# Tuning a minibinder against an Escherichia coli DNA-binding transcriptional regulator

Target, the regulator or possibly one domain of it: MSRSQNLRHNVINQVIEDMARGNIPSPLPSQSGLAEMYNISRTTVRHILQHLSACGVLTLVGKNYVIARKPEQNDGFDCITAR

Starting minibinder, 94 residues: SKSLADQTLEALDKNAPKYERAAKFFDPVMDEMEEQGVDVDADYETMNKMIDVAEDVFELSKEEVKKKIDKLLENSDDKEIIAKFKKVVLKRLS

In silico complex, binder last:
């Protein structure tokens, strides 16, 4: 795994863990807020959240993402709709 | 038997060419706006639509990009950020 992939994997793990533990509010902080919180770009935030939305973890309600299904460890999420 | 984190990373990697191309354009635009003192903290609907423009920028003419941003500007409450986005984007496309 490249250095860039390792950094993204670590951040993705941290975001999901924070959602599972209730450490991220619902509705979510702003995109800029999450980018600052995890020290990543806004485009990285957008793509992480886009996939989590496609998996049913998040739903965009008006102008805000809400946690629709709190993630669990080793979820068997069907992510075939992530496009 | 993949974790959600592994599935998410795999999805990002599957779309990497599109996402990397968009980021190479969008991230410097946002950095320039921040350097100019612009508050780049817009709602998710607005931010997603601006990133959508960045995903399309290499497949559209400058005039088509201008039209897309003008449409976004007409339909959004966040006019100041979108107006600044328009200015910086069009400068970088010239």
């Amino acid at each position: 795994m490249s250095r860039s992939q390792n950094l993204r994997h670590n951040v993705i793990n941290q975001v999901i863990e924070d959602m599972a533990r209730g450490n991220i509010p619902s509705p979510l902080p702003s995109q800029s807020g999450l980018a600052e919180m995890y020290n990543i770009s806004r485009t990285t935030v957008r793509h992480i959240l886009q996939h989590l939305s496609a998996c049913g973890v998040l739903t965009l309600v008006g102008k805000n993402y809400v946690i629709a299904r709190k993630p669990e460890q080793n979820d068997g999420f069907d992510c075939i709709t992530a496009r | 038997s993949k974790s959600l984190a592994d599935q998410t990373l795999e999805a990002l990697d599957k779309n990497a060419p599109k996402y990397e191309r968009a980021a190479k354009f969008f991230d410097p635009v946002m950095d320039e706006m921040e350097e100019q003192g612009v508050d780049v903290d817009a709602d998710y609907e607005t931010m997603n639509k601006m990133i959508d423009v960045a995903e399309d920028v290499f497949e559209l003419s400058k005039e088509e990009v201008k039209k897309k941003i003008d449409k976004l500007l007409e339909n959004s409450d966040d006019k100041e950020i979108i107006a600044k986005f328009k200015k910086v984007v069009l400068k970088r496309l010239s």

The site is largely helical. The binder's first helix sets Leu4 against a hydrophobic patch formed by target Ile16, Leu52, Cys55 and Phe77, then runs past target His9, Arg8, Thr43 and Arg42. Its second helix brings Tyr44 to target Pro29, Gln31 and Tyr65, and Asn48 and Ile51 to target Arg46.

The effect of each change is inferred from a modelled complex, so structures and outcomes alike are computed, not measured. Every step begins from the best design so far, called the current lead.

## 1. L9K

The L9K variant is a keeper, predicted to bind the target better. In the binder's first helix, Leu9 rests against target Met1, His9 and Ile12. Lysine keeps the His9 and Ile12 contacts and adds a hydrogen bond to target Asn13, while binder Asp13 gains one to target His9. A hydrocarbon stem ending in a polar tip plausibly suits this mixed surface. L9K carries forward.

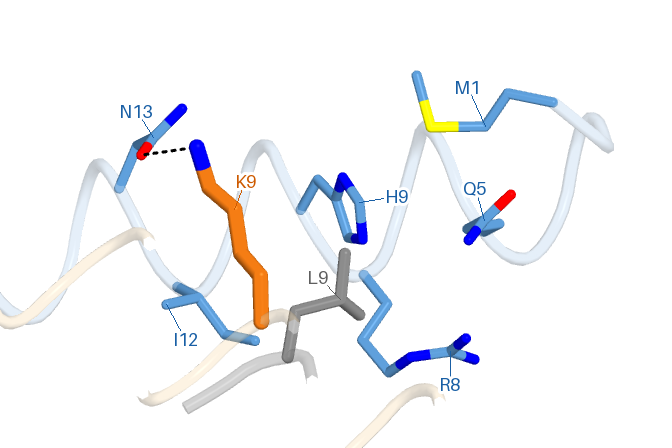
L9K, with the old side chain in gray, the new one in orange, and target residues including His9, Ile12 and Asn13 in blue. Dashes in these pictures mark polar contacts in a single prediction; the text follows the consensus of the predictions, so the two can differ.

## 2. M47Q

The M47Q variant's predicted binding parallels that of the current lead. Binder Met47, in the second helix, lies against target Arg46, whereas glutamine turns to hydrogen-bond with target Gln31. Binder Asp41 loses its own bond to Gln31, so the new interaction may simply replace an old one. Met47 stays.

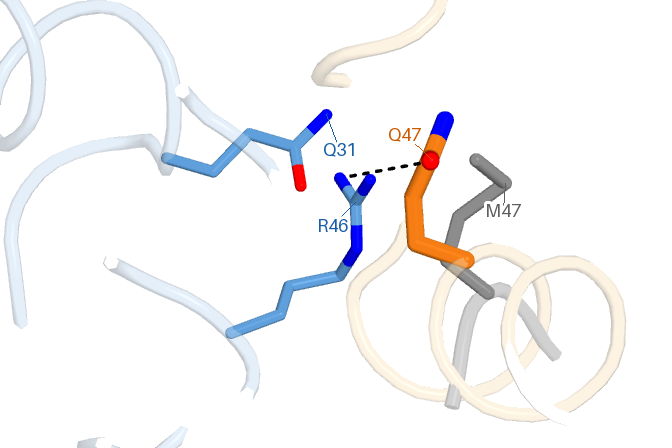
M47Q beside target Gln31 and Arg46.

## 3. T8W

Were the binder to take on T8W, the expected result would be a large loss of binding. Binder Thr8 sits against target Ile12 and His51. Tryptophan reaches toward target Ile16 and Leu52, and binder Leu4, a helical turn away, loses target Leu52, Cys55 and Val57. The bulky ring appears to compete for a patch that leucine already fills. Thr8 stays.

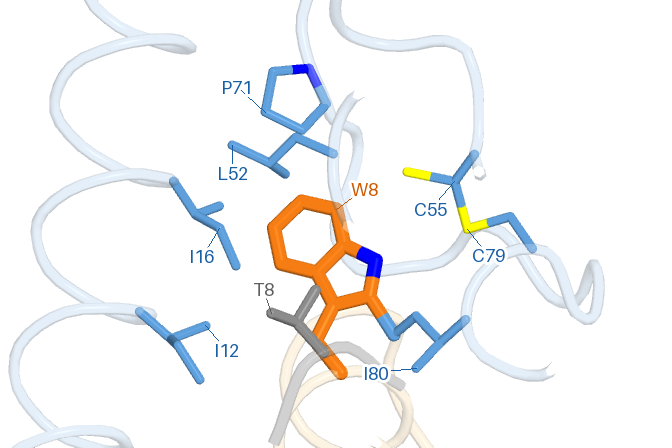
T8W among target residues including Ile12, Ile16, Leu52 and Cys55.

## 4. K9R

Relative to the current lead, K9R is predicted to strongly disfavor complex formation. Arginine keeps the charge of binder Lys9 and the same target partners, His9, Ile12 and Asn13. Elsewhere, hydrogen bonds from binder Asp13 to target Gln5 and from binder Asp27 to target Thr43 disappear, but other contacts form. The contacts do not explain so large a drop, and Lys9 stays.

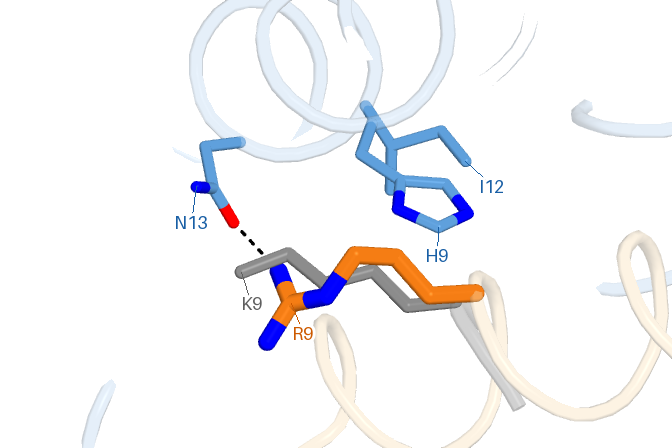
K9R with target His9, Ile12 and Asn13.

## 5. T8E

The binder bearing T8E is modelled to engage the target far less tightly than the current lead does. Glutamate finds no lasting partner where threonine meets target Ile12 and His51. The binder shifts position, and its Leu4 leaves target Ile16, Leu52 and Cys55. A charge may be costly to bury beside this hydrophobic patch, and as with tryptophan, the loss accompanies a disturbed Leu4. The change is dropped.

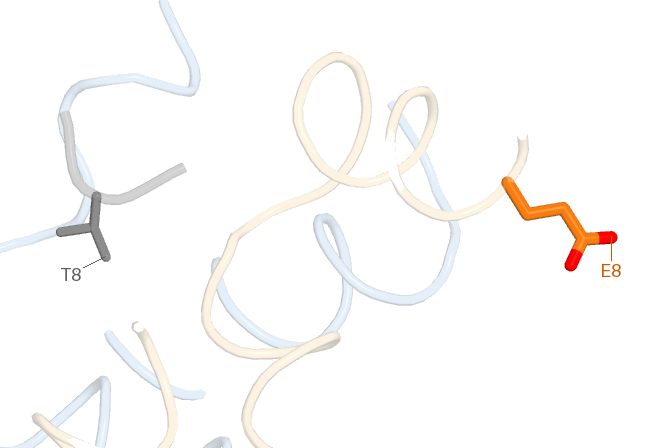
T8E, with the old binder laid onto the new pose and no target residue near enough to draw.

## 6. D27E + I51Y

The D27E + I51Y variant is one to keep, with better computed binding. In the binder's first helix, Glu27 preserves aspartate's hydrogen bonding to target Thr43 and fits more closely against it. In the second helix, Tyr51 gives up isoleucine's contact with Thr43, stays against target Arg46 and His47, and adds a hydrogen bond to His47. Either the longer acid or the new hydroxyl could help, but the step does not separate them. Both carry forward.

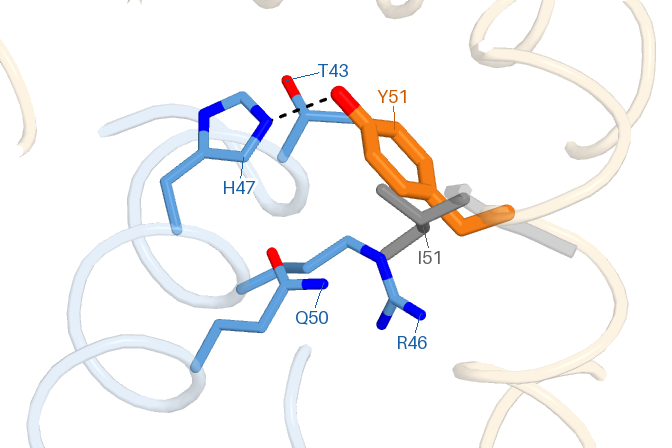
I51Y with target Thr43, Arg46, His47 and Gln50.

## 7. D13E + N48Q

In predicted binding, D13E + N48Q underperforms the current lead by a wide margin. Binder Asp13 hydrogen-bonds to target Gln5 and His9 and forms a salt bridge with target Arg8, while glutamate only grazes His9. Binder Asn48 bonds to target Arg46 and Tyr65, while glutamine switches to target Gln50.

Each change adds just a methylene group, which may carry the polar tip past its partners. Neither can be blamed alone, and both are dropped.

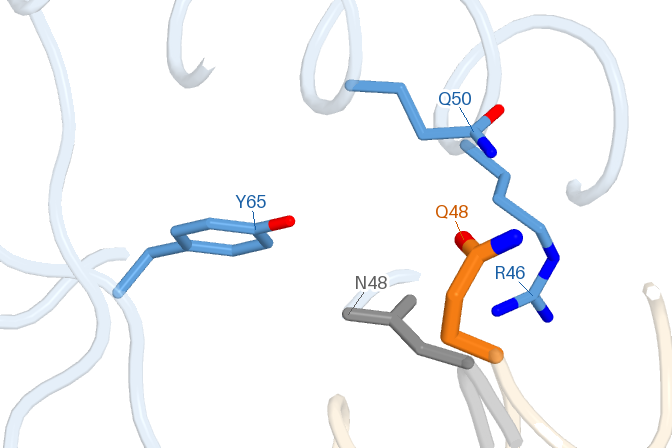
N48Q with target Arg46, Gln50 and Tyr65.

## 8. A16E

Were the binder to adopt A16E, predicted binding would be about the same. Binder Ala16, in the first helix, scarcely reaches target Arg8, and glutamate forms a salt bridge with it. That arginine already pairs with binder Asp13, so another acid may add little. Ala16 stays.

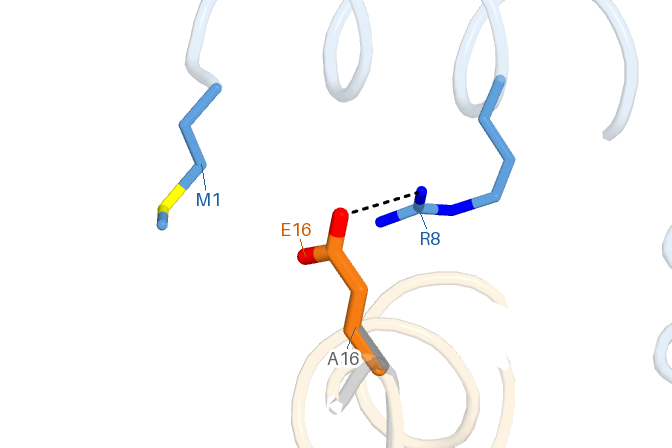
A16E near target Met1 and Arg8.

## 9. N48A

Compared with the current lead, N48A seems to disfavor the modelled complex. Alanine loses the hydrogen bonds that binder Asn48 makes to target Arg46 and Tyr65, leaving only a glancing contact with Arg46. The salt bridge from binder Asp78 to target Lys63 also goes. This isolated change suggests that the short amide does useful work, and Asn48 stays.

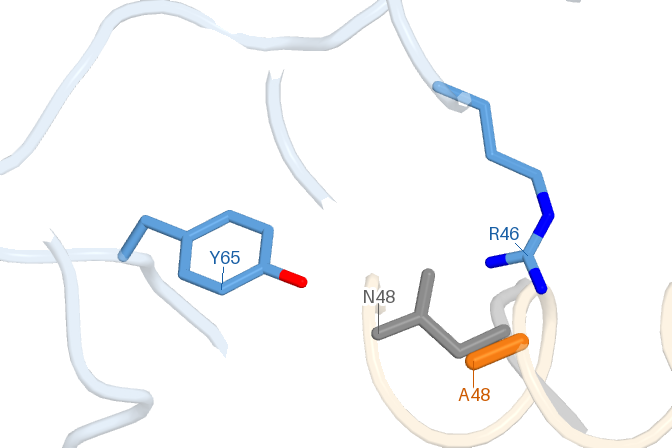
N48A beside target Arg46 and Tyr65.

## 10. L4M + A11L

The binder bearing L4M + A11L is expected to hold the target much less tightly than the current lead does. Binder Leu4 nestles among target Ile16, Leu52, Cys55, Val57, Pro71 and Phe77, of which methionine retains only Cys55. Binder position 11 touches target His51 as either alanine or leucine. The vacated patch is the likelier cause, although the added bulk at 11 could contribute. Neither change is kept.

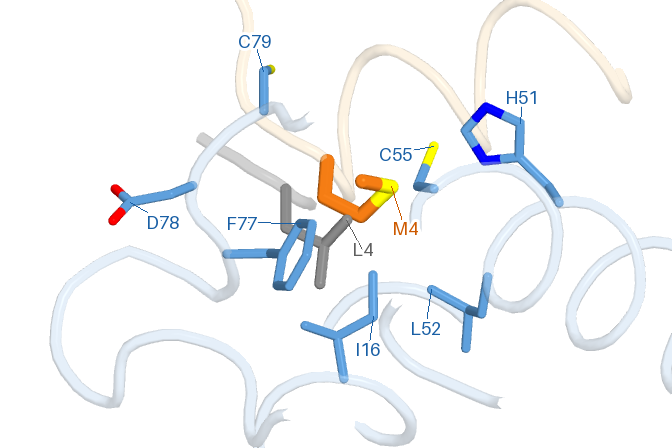
L4M with target residues including Ile16, Leu52, Cys55 and Phe77.

## 11. Y44H + N48E

The Y44H + N48E variant is a drop, predicted to bind the target worse. Binder His44 remains well connected to target Pro29, Lys63 and Tyr65, but lacks tyrosine's contacts with target Gln31 and Leu49. Binder Glu48 keeps a hydrogen bond to Tyr65 and lets go of target Arg46. Glutamine and alanine at 48 also lose the Arg46 bonds, a suggestive pattern, though the histidine may share responsibility here.

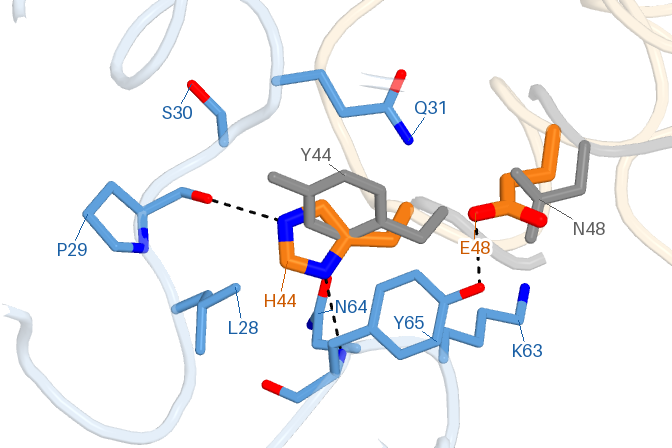
Y44H + N48E with target residues including Pro29, Gln31, Lys63 and Tyr65.

## 12. M30F

The M30F variant's computed binding falls short of the current lead's. Binder Met30, in the first helix, lies along target Arg42, which phenylalanine only brushes. A flexible chain may follow the arginine's stem more easily than a rigid ring can. Met30 stays.

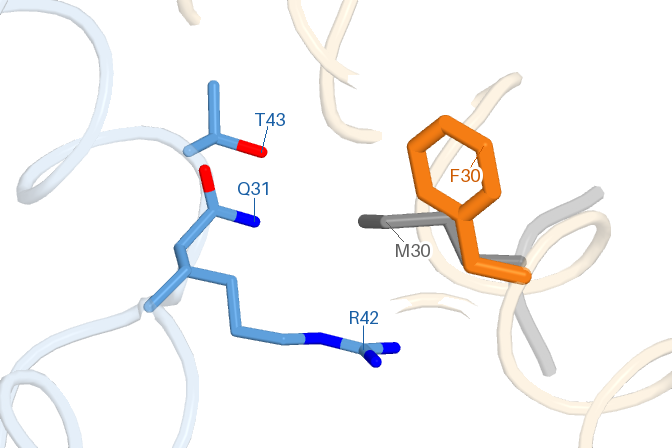
M30F near target Gln31, Arg42 and Thr43.

## 13. Y51D

Giving the binder Y51D results in an improvement in predicted binding. Binder Tyr51 leans on target Arg46 and hydrogen-bonds to target His47. Aspartate gives up His47 for a salt bridge with Arg46 and a hydrogen bond to target Gln50. Farther away, binder Glu20 picks up target Ser4 and Arg8.

Complementing the arginine's charge appears to be worth more here than covering it with isoleucine or tyrosine. Asp51 joins Lys9 and Glu27 in the current lead.

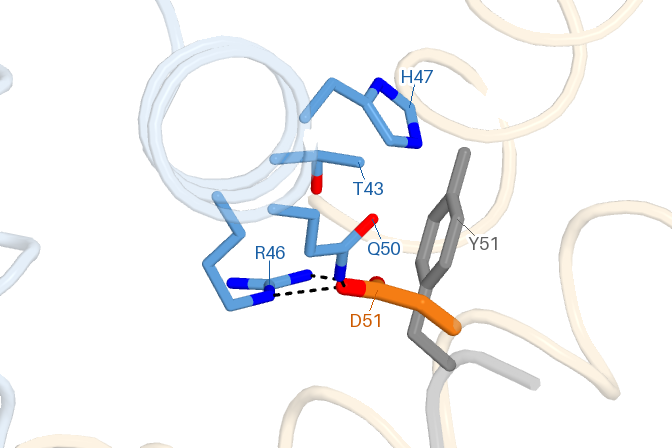
Y51D with target Thr43, Arg46, His47 and Gln50.

## 14. K9Y + L12V

Relative to the current lead, K9Y + L12V is predicted to disfavor complex formation. Binder Tyr9 keeps target His9 and Ile12 and reaches target Met1 and Gln5, but lacks lysine's hydrogen bond to target Asn13. Binder Val12 retains target Ile12 and Ile48 while trading target Arg8 for His47. Binder Asp13 also loses its bond to His9. The thinner polar network may explain the loss, though either change could cause it. Both are dropped.

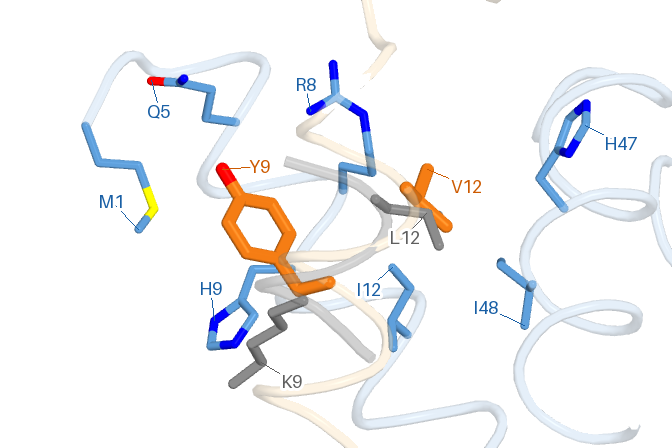
K9Y + L12V with target residues including Arg8, His9, Ile12 and Ile48.

## 15. L4W + L12A

The binder bearing L4W + L12A engages the target far less tightly in the prediction than the current lead does. Binder Leu4 fills the hydrophobic patch, and binder Leu12 meets target Arg8, Ile12 and Ile48. Neither replacement stays in touch with the target, and binder Thr8 loses target His51. Tryptophan may be too large, alanine too small, or both. The leucines stay.

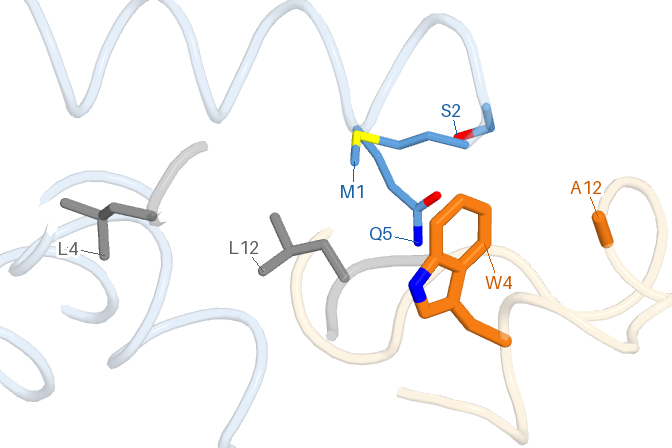
L4W + L12A near target Met1, Ser2 and Gln5, with the old binder laid onto the new pose.

## 16. Y44P

The Y44P variant brings no clear gain or loss in predicted binding. Binder Tyr44 hydrogen-bonds to the backbone of target Pro29, Gln31 and Lys63 and covers a broad surface. Proline gives up those bonds and rests against target Leu60, Lys63 and Tyr65, while binder Asp43 gains a salt bridge with Lys63.

Proline is often tolerated at the start of a helix, and the new bridge may compensate. A residue rich in contacts can therefore be replaceable, but with no gain, Tyr44 stays.

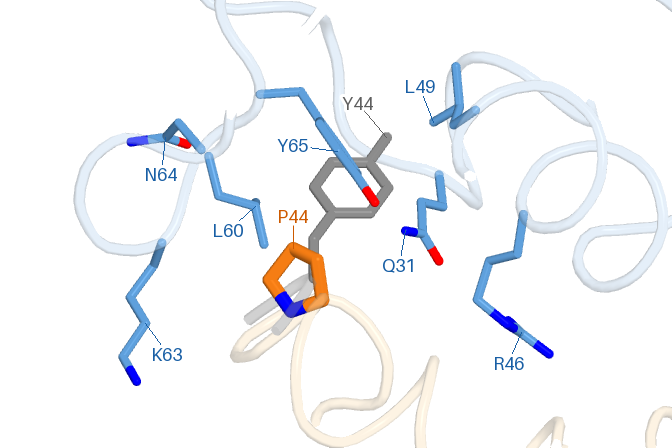
Y44P among target residues including Gln31, Leu60, Lys63 and Tyr65.

## 17. M47L

The M47L variant's modelled binding matches the current lead's. Leucine keeps methionine's contact with target Arg46 and adds target Gln31, while binder Asp41 loses a hydrogen bond to the backbone of target Ser32. Together with M47Q, this suggests a tolerant position. The change is not carried forward.

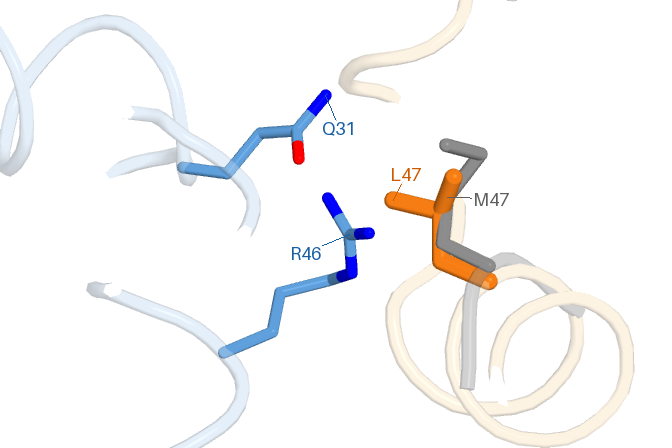
M47L beside target Gln31 and Arg46.

## 18. A42L

Were the binder to take on A42L, no appreciable change in binding would be expected. Binder Ala42, in the loop between the first two helices, only skims target Lys63, and leucine finds no consistent partner. Contacts along the first helix rearrange around target Thr43 and His47, with gains and losses that may cancel. Ala42 stays.

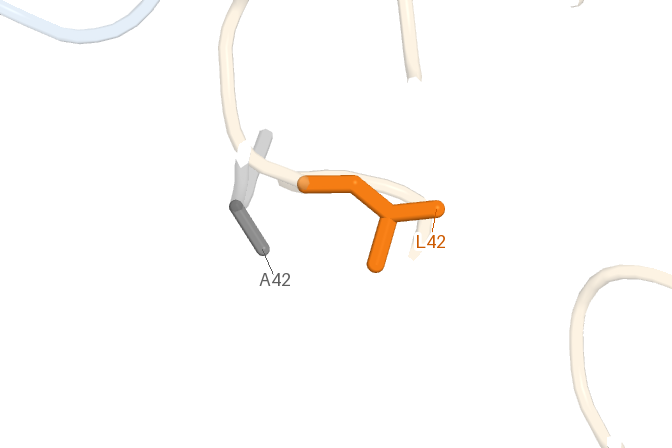
A42L, with no target residue near enough to draw.

## The resulting design

The best design is the one from step 13. It carries L9K + D27E + I51D relative to the starting binder and is predicted to bind far better, with a confidently modelled interface.

Final sequence: SKSLADQTKEALDKNAPKYERAAKFFEPVMDEMEEQGVDVDADYETMNKMDDVAEDVFELSKEEVKKKIDKLLENSDDKEIIAKFKKVVLKRLS

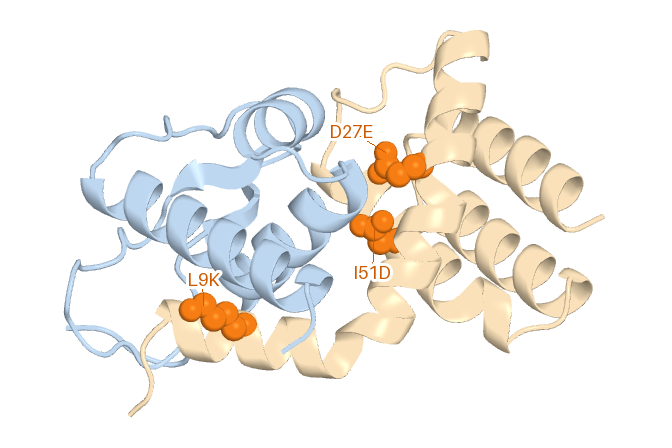
The whole final complex, with the target in pale blue, the binder in pale orange and the side chains that differ from the start as orange spheres.

## What this target wants from a binder

At the hydrophobic patch around target Ile16, Leu52 and Cys55, the predictions favor leucine at binder position 4, supported by a small, uncharged Thr8 and by Leu12. Every variant that pulls position 4 away from this patch fares far worse, although Leu4 and Leu12 themselves are changed only in pairs of substitutions.

Beyond the patch, the predictions favor polar side chains of a particular reach. Binder Lys9 bonds to target Asn13, and binder Asp13 links target Gln5, Arg8 and His9. Acids suit the target's basic helix: binder Asp51 pairs with target Arg46, and binder Glu27, never tested alone, joins Asp31 and Glu34 around target Arg42. Flexible Met30 and short, polar Asn48 are also preferred on the binder, the latter ending up bonded to target Gln50 and Tyr65.

Binder positions 16, 42, 44 and 47 accept the replacements tried without predicted benefit. The predictions argue against bulk or negative charge at 8, arginine at 9, phenylalanine at 30, alanine at 48, and lengthening 13 and 48 together.